Designing an antibody against a YciI family protein

An arginine sat in the middle of the site, on a loop between a proline and another arginine, with a long side chain suited to both packing and hydrogen bonding. It belonged to the target, a YciI family protein from Brucellaceae, and the binder was an antibody Fv. All structures and outcomes here were predicted by a structural model, so they are plausible but unverified by measurement.

The target sequence: MIAFRFAVSDPRRTRARAQLHDAHKKHIADAPFEVLMSGPAFQEGSDATTAALLIANVATLAELDSFNLTDPYVKSGVYIKTWILEWKNSEILRII

The starting antibody: VH: EVQLVESGGGLIQPGGSLRLSCAASGFTFSSYDMSWVRQAPGKGLEWVSVIYNEGSTYYADSVKGRFTISRDNSKNTLYLQMSSLRAEDTAVYYCARYFKIGLDYWGQGTMVTVSS VL: DIQMTQSPFTLSASVGDRVTITCRASQSIFLLLNWYQQKPGKAPKLLIYAADDLHSGVPSRFSGSESGTDFTLTISSLQPEDFATYYCQQGYSDTGTFGQGTKVEIK

Structure prediction before any mutation:
Amino acid sequence: MIAFRFAVSDPRRTRARAQLHDAHKKHIADAPFEVLMSGPAFQEGSDATTAALLIANVATLAELDSFNLTDPYVKSGVYIKTWILEWKNSEILRII
Amino acid sequence: EVQLVESGGGLIQPGGSLRLSCAASGFTFSSYDMSWVRQAPGKGLEWVSVIYNEGSTYYADSVKGRFTISRDNSKNTLYLQMSSLRAEDTAVYYCARYFKIGLDYWGQGTMVTVSS
Amino acid sequence: DIQMTQSPFTLSASVGDRVTITCRASQSIFLLLNWYQQKPGKAPKLLIYAADDLHSGVPSRFSGSESGTDFTLTISSLQPEDFATYYCQQGYSDTGTFGQGTKVEIK
């Protein structure tokens, strides 16, 4: 199934985010499932990271939840709130 | 159990200086951001200052240049050095711990009275 | 600084009432708003962080919601222990500003 993790970043923890960035990237690289996309999200006109989205092909939502709970950004509080949902494509569009 | 205990409050004249302390226990103090919040008698909460676990500091405009927040992680202690005190600084001063973006544990407060 | 405007300033209610308190931010703070409860002579207690996340041990009658820069704390059925003053606080910037407070009094 295709699922996503949407994470809200603490905008005040920019140093902790930078210090843990390599550990976070390694955690994504070591995922026990295929990570399709991962990246930061921003409010319009803001240079500060507000959120992050990870899209993955997983067997169960529990797989993604276990991965999320061990993410260095979740453990440290760089991510303060996360949602994990299955995504079902209702229309097939071209991805550029 | 998480505990925060403020001390060092008292009566001081305008223009005076005072240092508040907050003794922390029951958690890894060096891993948490810490804040001072004050409340004047019969008034609401006023955010005063924050010190991040990495040492960055920020202040409310009303205290900027007069107050200095600091921490000693080896003693599990948060400090607020107050100088050039004014009558409007009269308040209960709370030490509080950040959990993510919220202040999840608060001390009992220490009273500072600035009066001539 | 980000200003937080609470309303009402004072609210009279009876046990069992549904109580709604609002807080408006002077700019977008996304969902980064906290709610606190304070009883006389006591330190504040965290109720809700990030608009709608209940802090550990907070009863489920408390809930939070947001729409743009407007945030709402709801108590679905007011209990005797809920007569207190409630504060919002923005957690978006380094200068975590509080609202002026809403006192919930017995009618």

Antibody residues carry H: for the heavy chain or L: for the light chain, and target residues have no prefix. Numbering is sequential along each chain.

At the start, H:Tyr52, H:Lys100, H:Ile101 and L:Gly91 surrounded that arginine, Arg12, while H:Asp33 and H:Glu54 formed salt bridges with Arg13 and Arg15. The light chain covered Val8 and Pro11 with hydrophobic side chains and met Lys81 with aspartates. A script chose the replacements, applying each step to the best design so far, the current lead.

The first step changed H:isoleucine 101 to leucine and L:tyrosine 92 to proline. If I had to sum up the prediction in a word, it would be worse. The isoleucine, in CDR-H3, had rested against Asp10, Arg12 and Ile80, while the CDR-L3 tyrosine had only grazed the target. The variant could not be placed reliably, and either leucine's different branching or proline's constrained backbone might have been responsible.

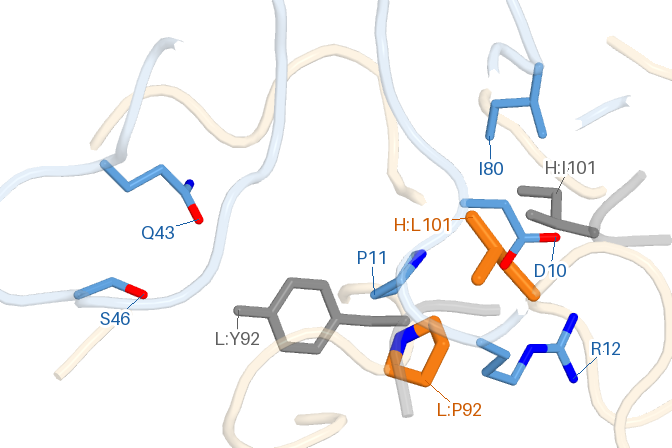
H:isoleucine 101 to leucine and L:tyrosine 92 to proline, with old side chains gray, new ones orange, and target residues including Asp10, Arg12 and Ile80 blue. Dashes in these pictures mark polar contacts in a single prediction; a bond that most other predictions lack is treated as absent in the text.

Next came L:tyrosine 49 to asparagine, and the verdict for predicted binding was essentially no change. This framework tyrosine had merely brushed Ile80, and asparagine made no lasting contact, so there was probably little to lose. The starting design remained the current lead.

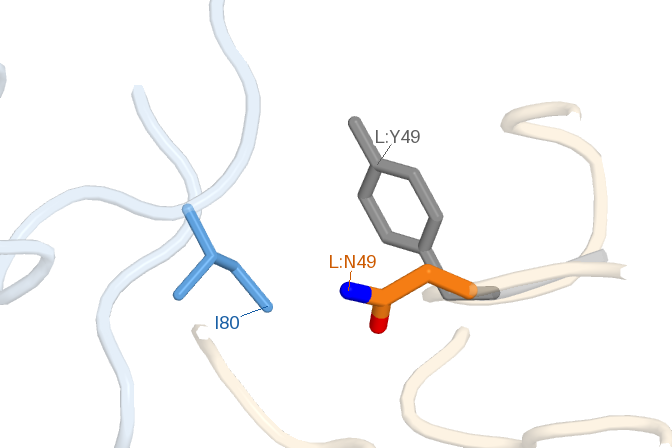
L:tyrosine 49 to asparagine, shown with Ile80.

Changing H:isoleucine 101 to glutamine and L:leucine 32 to phenylalanine seemed to do little in the model. Glutamine hydrogen-bonded to Asp10, and the new CDR-L1 ring reached beyond Pro11 to Val8, Ser9 and Ile80. Losses elsewhere, including the salt bridge from H:Glu54 to Arg15, may have offset those gains. Neither replacement was kept.

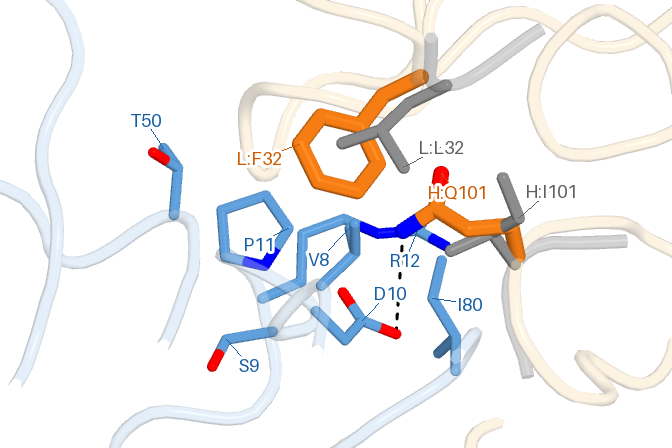
H:isoleucine 101 to glutamine and L:leucine 32 to phenylalanine, with Val8 through Arg12 and Ile80.

For H:leucine 103 to methionine with L:aspartate 94 to histidine, the prediction in a word was neutral. Neither side chain at H:103 held a contact with the target. In CDR-L3, histidine settled against Arg12, which aspartate had hardly reached, but the pair brought no clear benefit and was set aside.

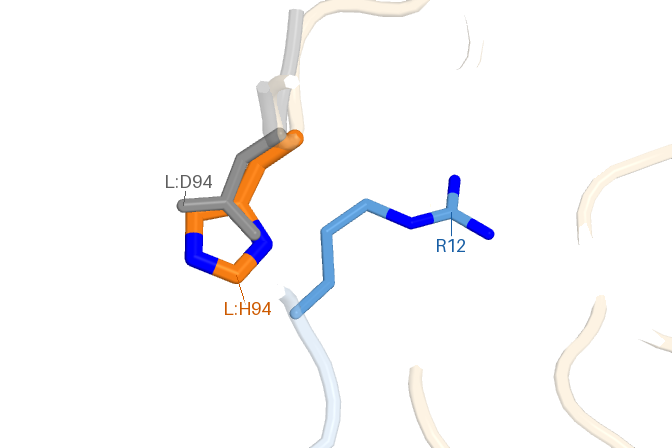
L:aspartate 94 to histidine, shown with Arg12.

When H:aspartate 33 to glycine and L:phenylalanine 30 to leucine were introduced, the computed verdict was severe impairment. The CDR-H1 aspartate had paired with Arg13, and the CDR-L1 ring had covered Val8, Gln43 and Thr50. No dependable pose emerged, which could reflect the lost charge, the smaller hydrophobic surface or both.

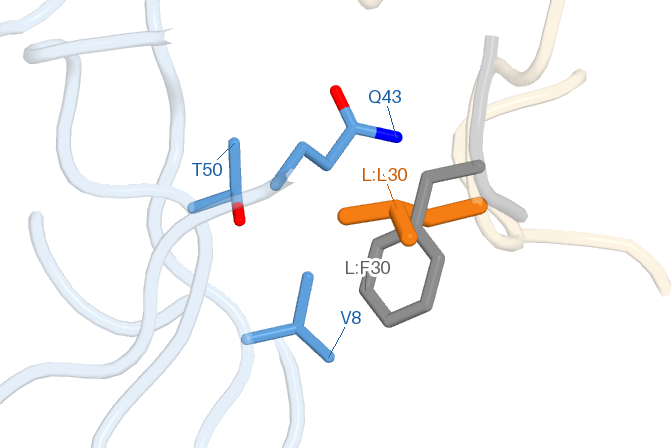
L:phenylalanine 30 to leucine, with Val8, Gln43 and Thr50.

The step taking H:serine 56 to arginine and L:leucine 32 to tyrosine seemed to help predicted binding greatly. Where leucine had lain against Pro11 alone, tyrosine also met Val8, Thr49 and Ile80 and hydrogen-bonded to the Ser9 backbone. A ring with a polar tip plausibly suited this hydrophobic patch bordered by exposed backbone.

In CDR-H2, the serine had made no stable contact, whereas arginine bonded to the Arg12 backbone and lay along Arg15 despite their shared positive charge. Elsewhere, H:Ser31 engaged Arg13 and H:Phe99 reached Gly77. The credit could not be divided, and both replacements entered the current lead.

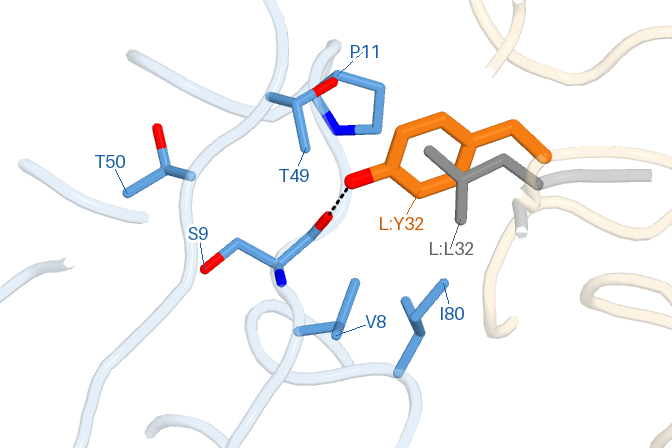
L:leucine 32 to tyrosine, with Val8, Ser9, Pro11, Thr49 and Ile80.

My word for the modelled effect of H:tyrosine 52 to leucine would be worse. Leucine still touched Arg12 from CDR-H2, but H:Arg56 traded its bond to the Arg12 backbone for one to Thr14, and H:Ser31 lost its bond to Arg13. The flat ring may have helped hold these neighbours in position against the target loop.

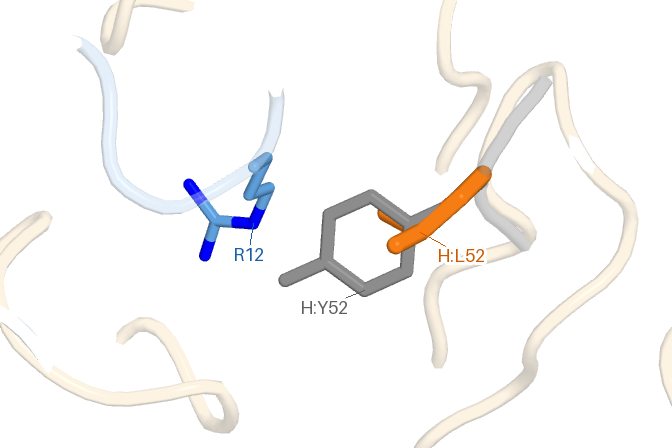
H:tyrosine 52 to leucine beside Arg12, with the old binder laid onto the new pose.

With H:asparagine 53 to isoleucine and L:tyrosine 32 to leucine, the verdict for expected binding was impairment. Position H:53 in CDR-H2 only skimmed the target either way. The restored leucine retreated to Pro11, giving up the Ser9 bond and the broader packing. That suggested the tyrosine mattered, although the accompanying replacement prevented a clean test.

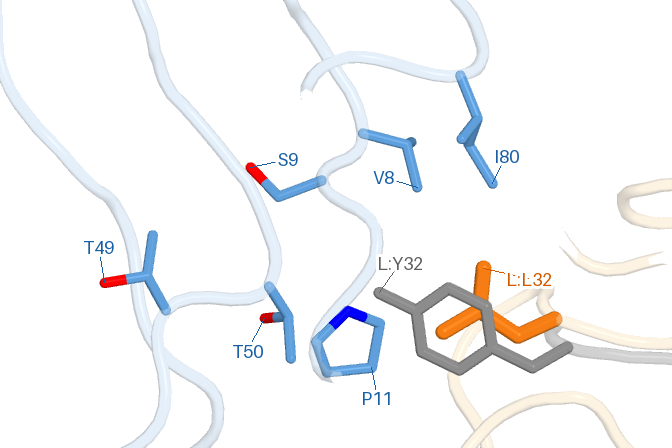
L:tyrosine 32 to leucine, with Val8, Ser9, Pro11, Thr49 and Ile80.

Changing H:isoleucine 101 to histidine and L:alanine 50 to tyrosine seemed to hurt badly in the prediction. Isoleucine had leaned on Asp10 and Ile80, and the small CDR-L2 alanine had sat at the edge of Ile80 and Lys81. The new rings might have crowded this area, but the pose was too uncertain to tell.

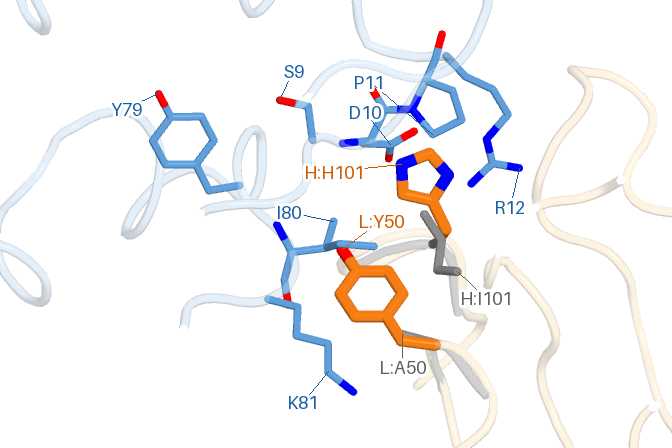
H:isoleucine 101 to histidine and L:alanine 50 to tyrosine, laid onto the earlier design's pose near Asp10, Ile80 and Lys81.

L:glycine 91 to asparagine was, in short, predicted to be far worse. This CDR-L3 glycine had bonded to Arg12 through its backbone. Asparagine both bonded to and pressed against Arg12, but H:Asp33 ended up near the similarly charged Asp10, and Arg15 lost its salt bridge with H:Glu54 and its packing with H:Arg56. Making room for a side chain here may have shifted the wider interface.

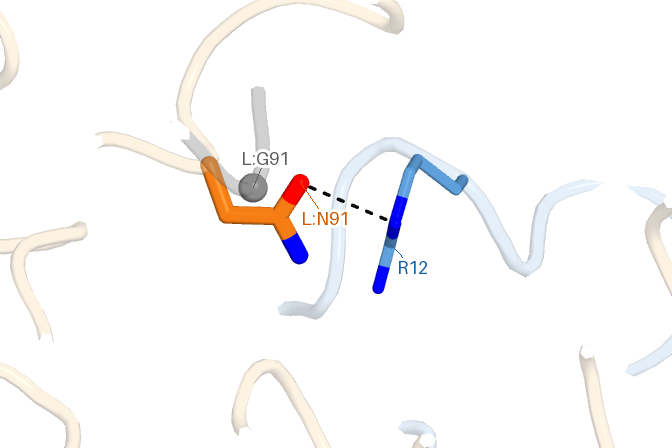
L:glycine 91 to asparagine, shown with Arg12.

Once L:aspartate 53 to serine and L:aspartate 94 to histidine were introduced, the computed verdict was improvement. Serine gave up a CDR-L2 salt bridge with Lys81, while histidine rested on Arg12 and the neighbouring L:Ser93 backbone bonded to that arginine. Closer contact around Arg12 might have outweighed the lost bridge, but the same histidine had appeared in a neutral pair earlier, so neither replacement could claim the gain alone. Both joined the current lead.

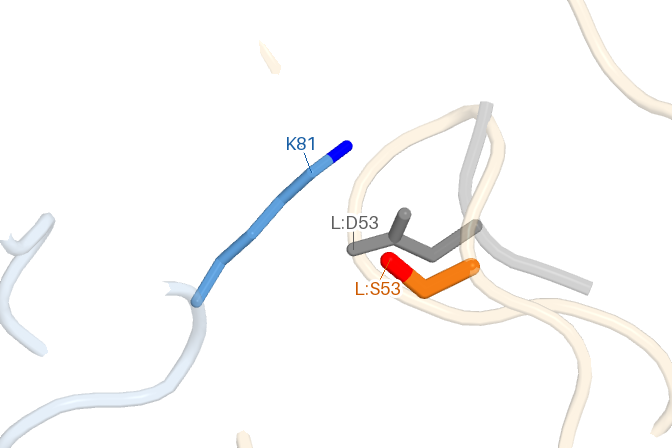
L:aspartate 53 to serine, shown with Lys81.

The H:phenylalanine 99 to asparagine replacement seemed to hurt modelled binding severely. The CDR-H3 ring had lain across Ser76 and Gly77, at the end of a target helix, and without it no convincing pose was found. Glycine leaves the backbone accessible to a broad, flat side chain, and a small amide probably could not cover that surface.

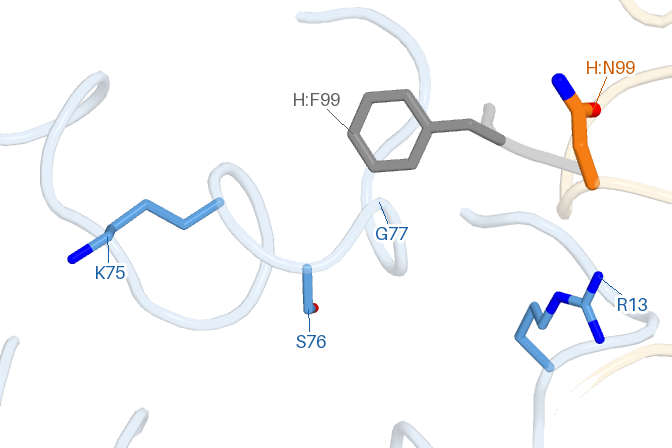
H:phenylalanine 99 to asparagine, with Arg13, Lys75, Ser76 and Gly77.

If I had to sum up H:arginine 56 to serine with L:glycine 91 to asparagine, the prediction would be worse. Serine lost the bond to the Arg12 backbone and scarcely reached Arg15. Asparagine touched Arg12 without glycine's backbone bond. Since that asparagine had already fared poorly alone, this step said little about the separate value of H:Arg56.

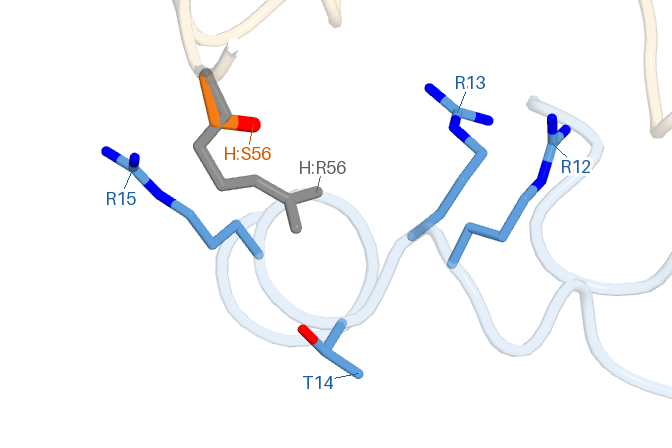
H:arginine 56 to serine, with Arg12 through Arg15.

For H:tyrosine 52 to glutamine and H:asparagine 53 to leucine, the verdict on predicted binding was a large impairment. Glutamine exchanged the ring's packing against Arg12 for a bond to its backbone. Leucine could not supply the hydrogen bond that H:Asn53 now made to Gln19 in the current lead. New contacts between H:Tyr98 and Arg12 apparently did not compensate.

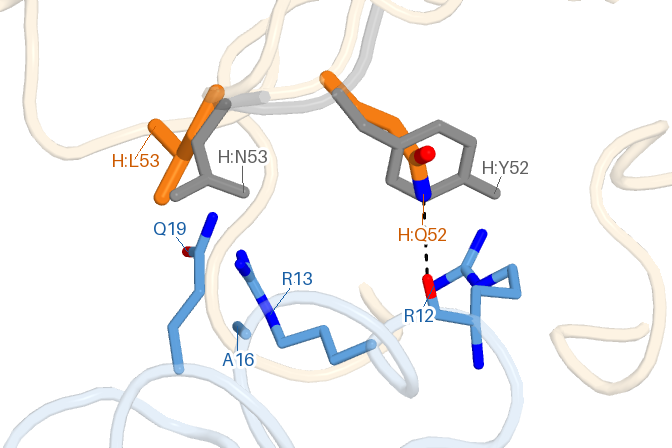
H:tyrosine 52 to glutamine and H:asparagine 53 to leucine, with Arg12, Arg13, Ala16 and Gln19.

The H:isoleucine 101 to asparagine replacement seemed to help in the model. Asparagine preserved the packing against Asp10 and Ile80 and the backbone bond to Arg12, and added a hydrogen bond to Asp10. H:Asp33 also no longer sat close to Asp10. A compact amide probably suited that acidic neighbour better than a hydrocarbon did. Glutamine had made a similar bond without a net gain, but it was longer and came with another replacement. Asparagine was carried into the current lead.

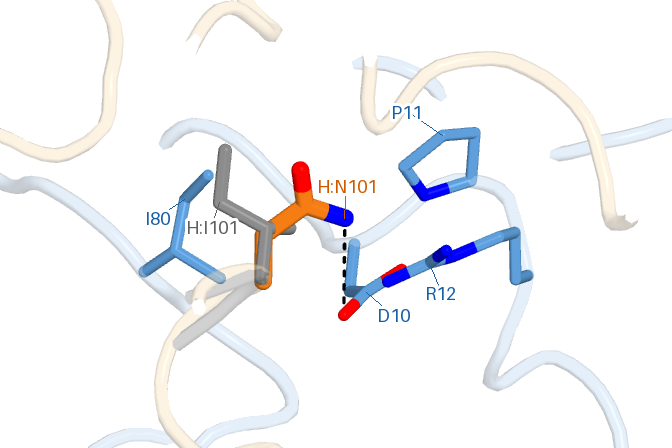
H:isoleucine 101 to asparagine, with Asp10, Pro11, Arg12 and Ile80.

Taken alone, H:tyrosine 52 to glutamine could be summed up as far worse in the prediction. Tyrosine had lain against Arg12, but glutamine found no lasting partner, and H:Arg56 lost its bond to the Arg12 backbone. Together with the leucine result, this suggested that the position needed an aromatic face against the arginine.

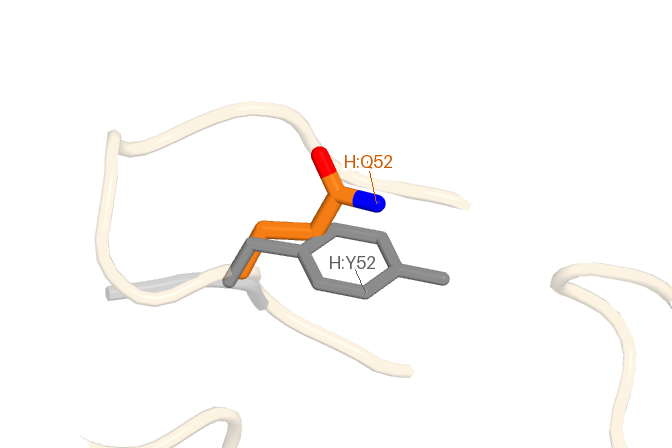
H:tyrosine 52 to glutamine, with the old binder laid onto the new pose.

When H:asparagine 53 to aspartate and L:phenylalanine 30 to valine were introduced, the computed verdict was heavy impairment. Aspartate swapped the Gln19 hydrogen bond for a salt bridge with Arg13, and valine touched Gln43 instead of covering Val8 and Thr50. H:Glu54 also regained its bridge with Arg15. The added charge pairing apparently could not repay the losses, though the blame could not be assigned to one replacement.

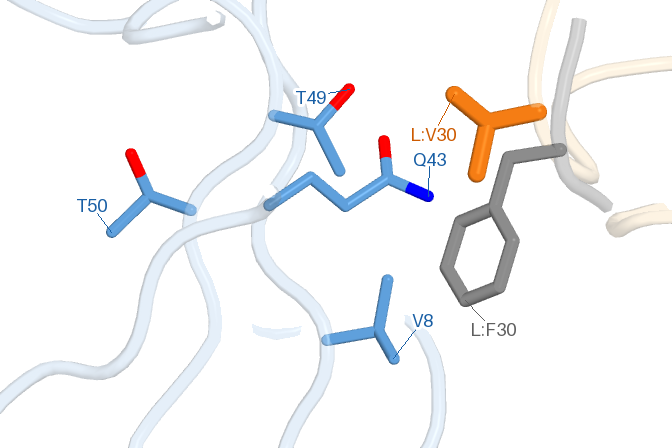
L:phenylalanine 30 to valine, with Val8, Gln43, Thr49 and Thr50.

The best design overall carried H:serine 56 to arginine, H:isoleucine 101 to asparagine, L:leucine 32 to tyrosine, L:aspartate 53 to serine and L:aspartate 94 to histidine. It was predicted to be far better than the start, with a confidently modelled interface.

Its sequence: VH: EVQLVESGGGLIQPGGSLRLSCAASGFTFSSYDMSWVRQAPGKGLEWVSVIYNEGRTYYADSVKGRFTISRDNSKNTLYLQMSSLRAEDTAVYYCARYFKNGLDYWGQGTMVTVSS VL: DIQMTQSPFTLSASVGDRVTITCRASQSIFLYLNWYQQKPGKAPKLLIYAADSLHSGVPSRFSGSESGTDFTLTISSLQPEDFATYYCQQGYSHTGTFGQGTKVEIK

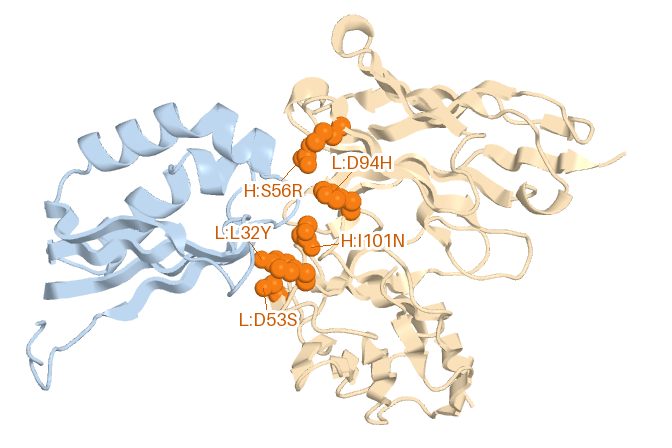
The whole final complex, with the target pale blue, the binder pale orange and the side chains that differ from the start as orange spheres.

The predictions favored a binder that enclosed Arg12, with an aromatic ring at H:52 and a glycine at L:91 offering its backbone. They also favored a short amide at H:101 beside Asp10 and a broad ring at H:99 over Gly77. Single replacements supported each of these preferences. Paired replacements pointed less firmly to tyrosine at L:32 for the patch around Ser9, phenylalanine at L:30 over Val8 and Thr50, an acid at H:33 facing Arg13, and asparagine at H:53 for Gln19. H:Arg56 and L:His94 added contacts with Arg12, though neither was tested alone.

The changes to avoid were removing the well-packed rings, adding bulk at L:91 and, possibly, crowding Ile80 with new rings. Although the site was rich in positive charge, more salt bridges did not reliably mean better predicted binding. The model appeared to prefer close aromatic packing, with hydrogen bonds placed along the stretch from Ser9 to Arg13.